Interviewer: The target is a DUF4873 domain-containing protein: MEDDGYDGPAVVIVGEERFATRARLLGQFQPLDGRYRWYGRLAADEALTRLVGDRGAAVILRTEEGFAEGRIGEPDLWNRYRIEGESAPPFHVPFGVEDVEPADDH

The starting antibody Fv, numbered sequentially along each chain, is: VH: QVQLVQSGAEVKKPGSSVKVSCKASGYTFTSSSIHWVRQAPGQGLEWIGVIFPRSGKAAYNQKFKGRATITADKSTSTAYMELSSLRSEDTAVYYCARAYFDPEEAYEVLDVWGQGTLVTVSS VL: QIQLTQSPSSLSASVGDRVTITCSASSSILYLYWYQQKPGKAPKAWIYKNSNLASGVPSRFSGSGSGTDYTLTISSLQPEDFATYYCQQQYNYQWTFGGGTKVEIK

Designer: Every structure and binding effect here is predicted by computation rather than measured in a laboratory.

Interviewer: Take F to L at heavy position 52, where the ring rests against target R62, E65, G66 and F67. Worth it?

Designer: Probably not; binding is predicted to fall sharply. The mutant has no reliable bound structure. Leucine presumably cannot cover that patch as a flat ring does.

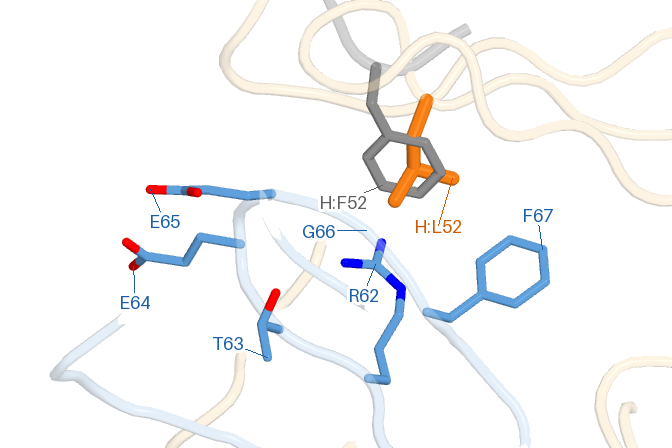
F to L at heavy position 52, old side chain gray and new orange, with target R62 through F67 in blue. Only one of the repeated predictions is pictured each time, with dashes for its possible hydrogen bonds; some don't hold up in repeat predictions, and the text doesn't count them.

Interviewer: What's the outcome of E to D at heavy position 104, E to L at heavy 108 and L to Y at light 30? The originals respectively graze target A20, form a salt bridge with R62, and touch E16 and E17.

Designer: A large predicted reduction, with no dependable pose. Losing the salt bridge may matter, but this mutant isolates no swap.

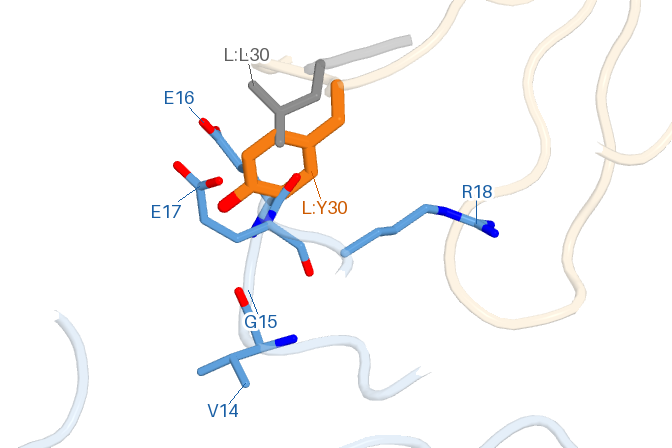
L to Y at light position 30, overlaid on the baseline pose beside target V14 through R18.

Interviewer: Heavy F101 contacts target V11, R62 and E64. With F to W there, is binding predicted to drop?

Designer: No, it's predicted to rise, and this becomes the baseline. Tryptophan keeps those contacts and adds target P9, A10 and T63, so its larger ring probably fills the site better. Light Q90 also gains a hydrogen bond to target R18.

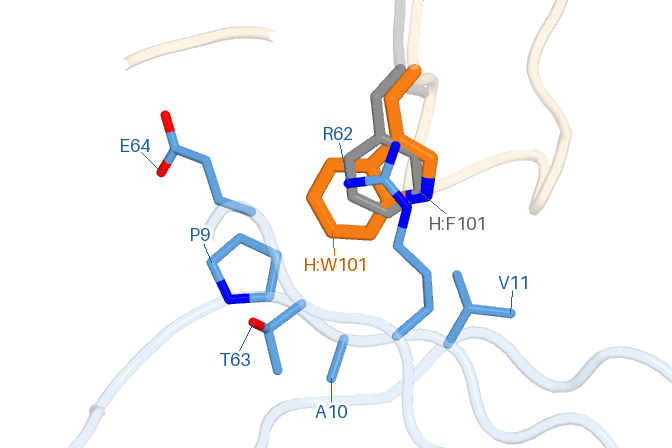
F to W at heavy position 101, with target P9 through V11 and R62 through E64.

Interviewer: I only have budget for improvements. Does Y to R at light position 91, which lies against target G15 and E16, qualify?

Designer: It doesn't; predicted binding is flat. Arginine forms a salt bridge with target E16 but leaves G15, perhaps an even trade.

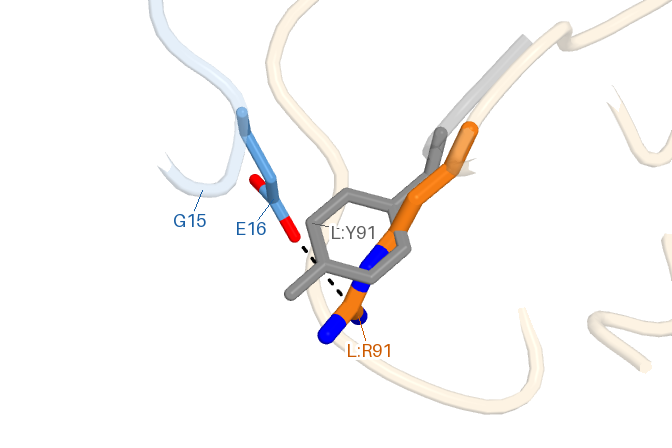
Y to R at light position 91, with target G15 and E16.

Interviewer: Heavy E108 pairs with target R62. Is E to Q there likely to strengthen binding?

Designer: No, it's predicted to weaken it greatly, and no convincing pose emerges. Glutamine is similar in size but neutral, which suggests the negative charge matters.

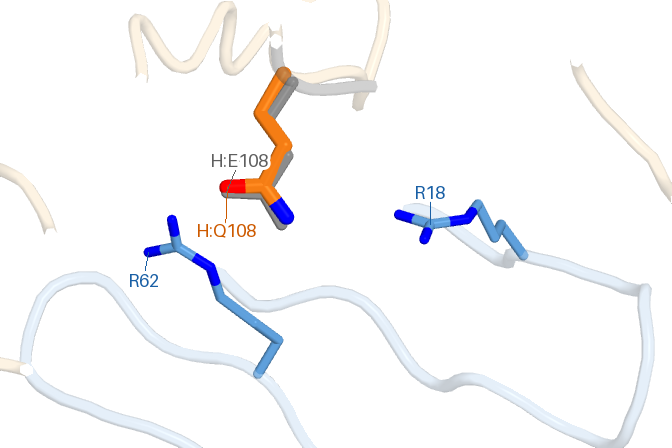
E to Q at heavy position 108, overlaid on the baseline pose near target R18 and R62.

Interviewer: How does L to I at light position 30, touching target E16 and E17, alter the interaction?

Designer: It leaves the predicted interaction essentially unaltered. Isoleucine touches the same residues, so the branching seems unimportant.

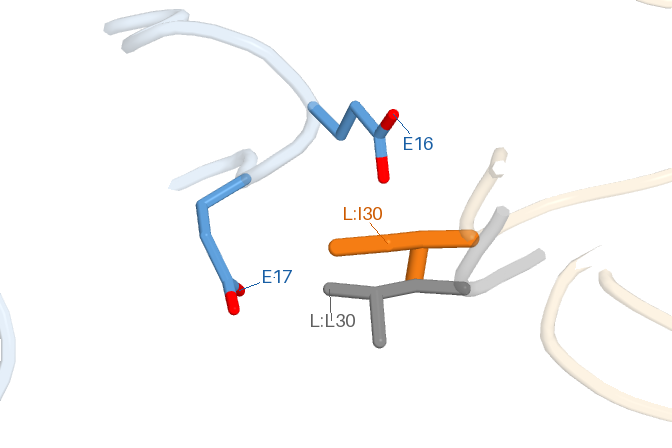
L to I at light position 30, with target E16 and E17.

Interviewer: And L to H at light position 30, beside the same target pair. Worth it?

Designer: Not for binding; no change is expected. Histidine keeps both contacts, suggesting the position accepts a polar ring too.

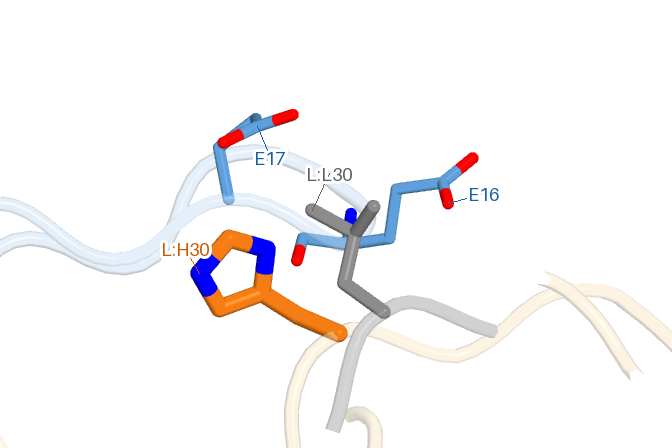
L to H at light position 30, with target E16 and E17.

Interviewer: What comes of E to R at heavy position 108, the partner of target R62?

Designer: A steep reduction in predicted binding, without a trustworthy pose. Two positive charges probably repel where opposite ones attracted.

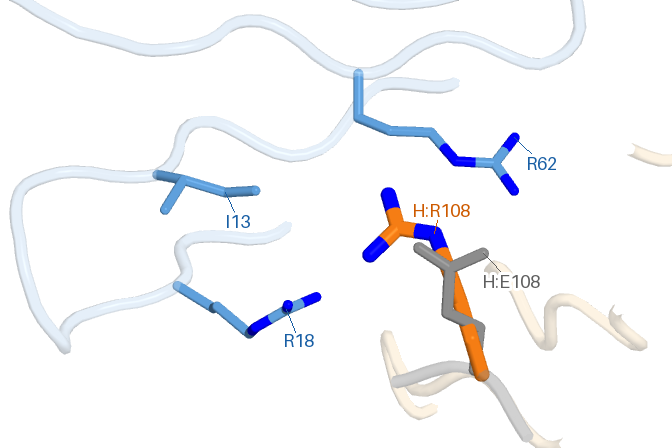
E to R at heavy position 108, overlaid on the baseline pose near target I13, R18 and R62.

Interviewer: Assume light-chain swaps of L to Q at position 30, Y to Q at 91 and Y to I at 93. The leucine touches target E16 and E17, the first tyrosine G15 and E16, and the second R62 and F67, hydrogen-bonding to R62. Does binding drop?

Designer: No, it's predicted to stay level. Light Q30 hydrogen-bonds to the target backbone at R18, and light Q91 at G15 and E16, while light I93 keeps only target F67. Heavy K57 now leans on that F67, and light Q90's bond to target R18 becomes a backbone one. Gains may offset losses.

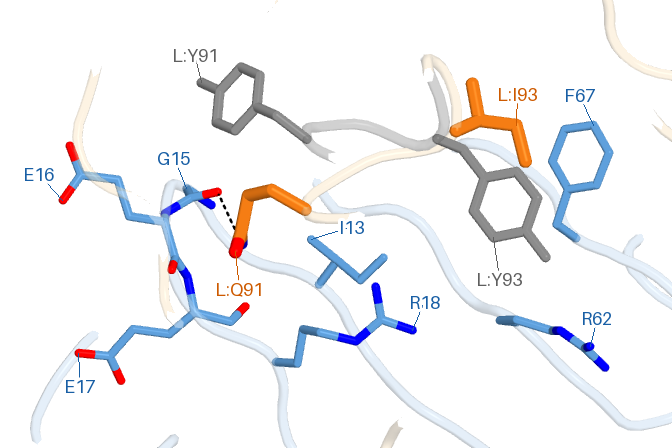
Y to Q at light position 91 and Y to I at light 93, with target G15 through R18, R62 and F67.

Interviewer: Heavy A58 has no lasting contact with the target. Does A to I there earn a place in my budget?

Designer: It does; predicted binding goes up, and the swap joins heavy W101 in the baseline. Isoleucine makes no lasting contact either, though neighbouring heavy K57 trades its hydrogen bond to target F67's backbone for packing against that residue. The contacts don't clearly explain the gain.

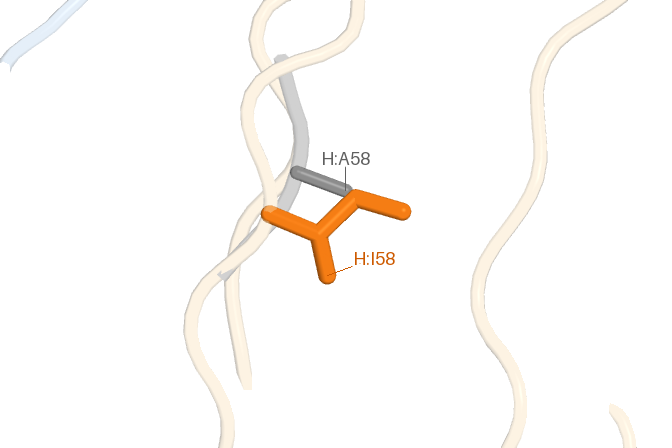
A to I at heavy position 58, with no target residue close enough to draw.

Interviewer: Heavy P103 sits against target P9. Is P to A there likely to strengthen binding?

Designer: No, the prediction is neutral. Alanine only brushes target P9, V11 and A20, so the proline's contact seems dispensable.

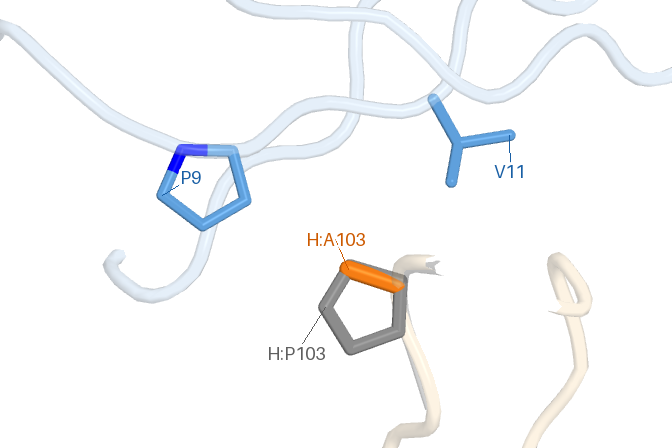
P to A at heavy position 103, with target P9 and V11.

Interviewer: How does E to T at heavy position 108, bridged to target R62, alter the interaction?

Designer: The predicted interaction is greatly diminished, and the pose is uncertain. Like leucine, glutamine and arginine, threonine offers that partner no negative charge, the likely common cause.

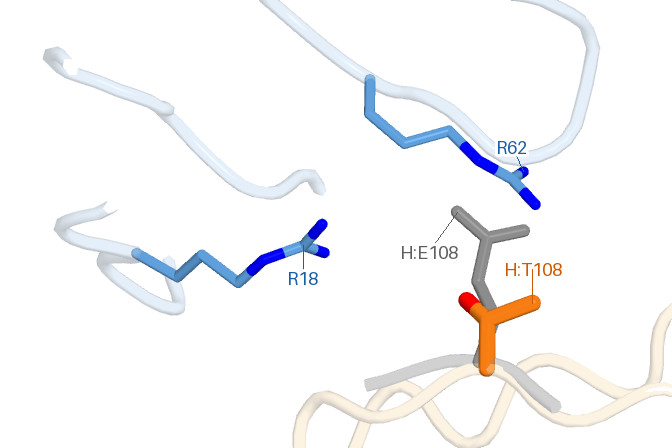
E to T at heavy position 108, overlaid on the baseline pose near target R18 and R62.

Interviewer: Consider A to Y at heavy position 59, A to W at heavy 106 and Y to I at light 93. The alanines touch target F67 and V11 respectively; the tyrosine touches F67 and hydrogen-bonds to R62. Worth it?

Designer: Probably not; a large fall is predicted, with no credible pose. Light I93 was tolerated in another combination, so I suspect crowding at one or both alanine sites.

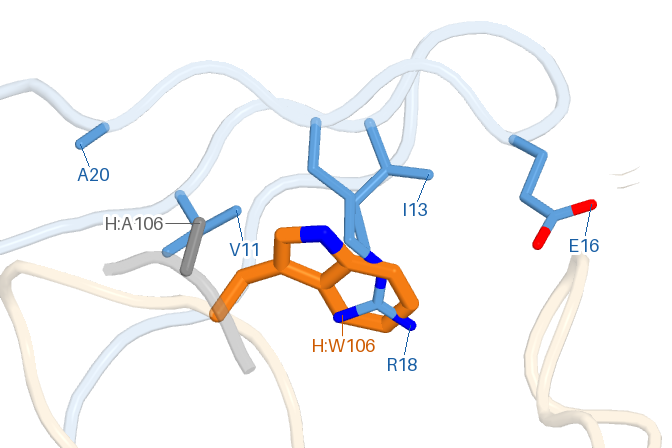
A to W at heavy position 106, overlaid on the baseline pose near target V11, I13, E16, R18 and A20.

Interviewer: What about R to H at heavy position 54, S to T at heavy 55 and Y to F at light 93? The arginine touches target E65 and H92, with a salt bridge to E65. The serine hydrogen-bonds to target E65's backbone and touches F91; the tyrosine meets target R62 and F67.

Designer: No meaningful shift is predicted. Histidine loses the salt bridge, while threonine keeps its bond and adds packing against target E65. Phenylalanine loses the hydrogen bond but lies against target I60, R62 and F67. Extra packing may compensate.

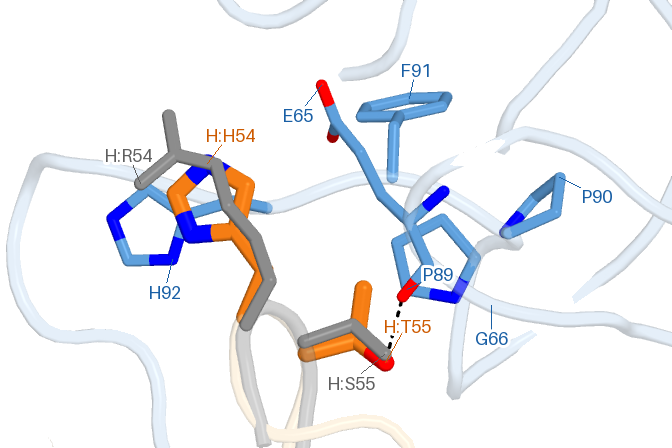
R to H at heavy position 54 and S to T at heavy 55, with target E65, F91 and H92.

Interviewer: Assume S to M at heavy position 55, the serine bonded to target E65's backbone. Does binding drop?

Designer: Yes, it's predicted to drop. Methionine spreads over target E65, G66, P90, F91 and H92, but that apparently cannot replace the hydroxyl's bond. Light L30 also loses a backbone hydrogen bond to target E16.

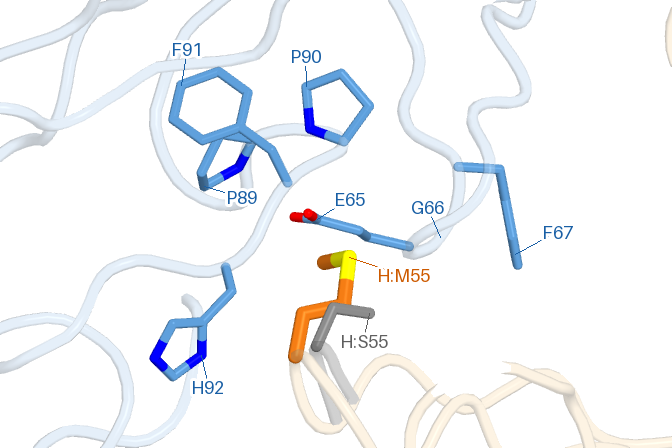
S to M at heavy position 55, with target E65 through F67 and P89 through H92.

Interviewer: Does S to T alone at heavy position 55, beside target E65 and F91, qualify for my budget?

Designer: It doesn't; computed binding is flat. Threonine keeps the backbone bond and touches target E65, F91 and H92. The hydroxyl seems to matter more than added contact.

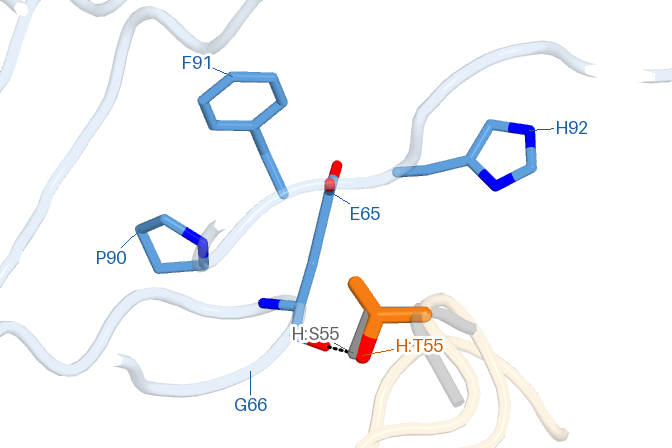
S to T at heavy position 55, with target E65, F91 and H92.

Interviewer: Heavy R54 pairs with target E65 and makes a backbone hydrogen bond to H92. Is R to Y there likely to strengthen binding?

Designer: No, it's predicted to weaken it. Tyrosine keeps that bond and touches both residues, but loses the salt bridge. So did histidine, in a combination that held level, so the bulkier ring may contribute.

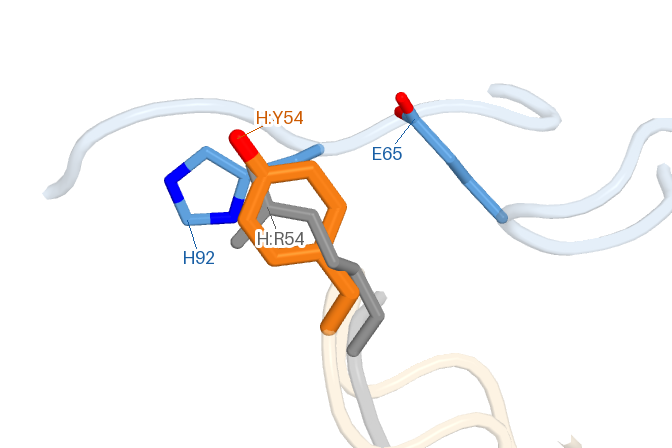
R to Y at heavy position 54, with target E65 and H92.

Interviewer: How do R to K at heavy position 54, Q to D at light 90 and N to K at light 92 alter the interaction? The arginine meets target E65 and H92, the glutamine hydrogen-bonds to target R18, and the asparagine grazes target I60.

Designer: The predicted interaction is enhanced, and all three enter the baseline. Light D90 forms a salt bridge with target R18, and light K92 settles against target I60. Heavy K54 keeps the arginine's contacts except the salt bridge. Light L30 gains contact with target R18 and loses its backbone bond to E16. The new charge pair plausibly helps, but no swap can be credited alone.

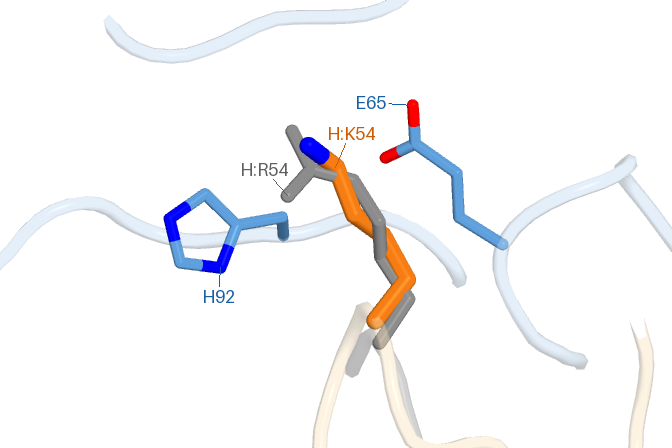
R to K at heavy position 54, with target E65 and H92.

Interviewer: Which design ranks highest overall?

Designer: The one with heavy K54, I58 and W101 and light D90 and K92, predicted to bind far better than the start: VH: QVQLVQSGAEVKKPGSSVKVSCKASGYTFTSSSIHWVRQAPGQGLEWIGVIFPKSGKIAYNQKFKGRATITADKSTSTAYMELSSLRSEDTAVYYCARAYWDPEEAYEVLDVWGQGTLVTVSS VL: QIQLTQSPSSLSASVGDRVTITCSASSSILYLYWYQQKPGKAPKAWIYKNSNLASGVPSRFSGSGSGTDYTLTISSLQPEDFATYYCQQDYKYQWTFGGGTKVEIK

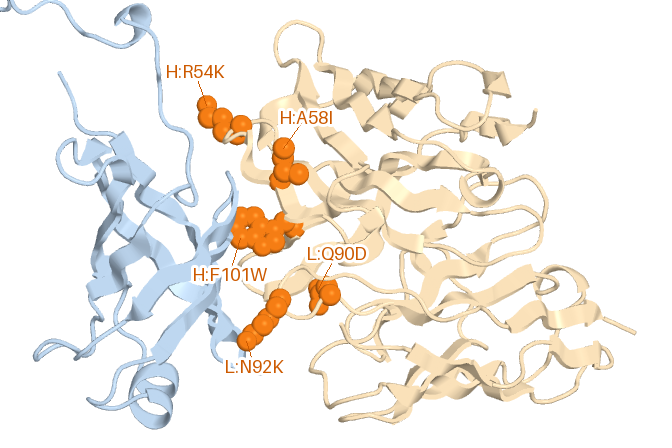
The final complex, target pale blue and binder pale orange, with side chains that differ from the start as orange spheres.

Interviewer: What does this target want from a binder?

Designer: The predictions favor surrounding target R62 with a negative charge at heavy 108 and broad aromatic rings, phenylalanine at heavy 52 and tryptophan at heavy 101. They favor a small hydroxyl side chain at heavy 55 for target E65's backbone and, for unclear reasons, isoleucine at heavy 58. Aspartate at light 90, facing target R18, is favored together with lysines at heavy 54 and light 92. Light 30, light 91 and heavy 103 appear tolerant.

They argue against neutralizing or reversing the charge at heavy 108, and against leucine at heavy 52, tyrosine at heavy 54 or methionine at heavy 55. Large rings at both heavy 59 and 106 are probably best avoided too.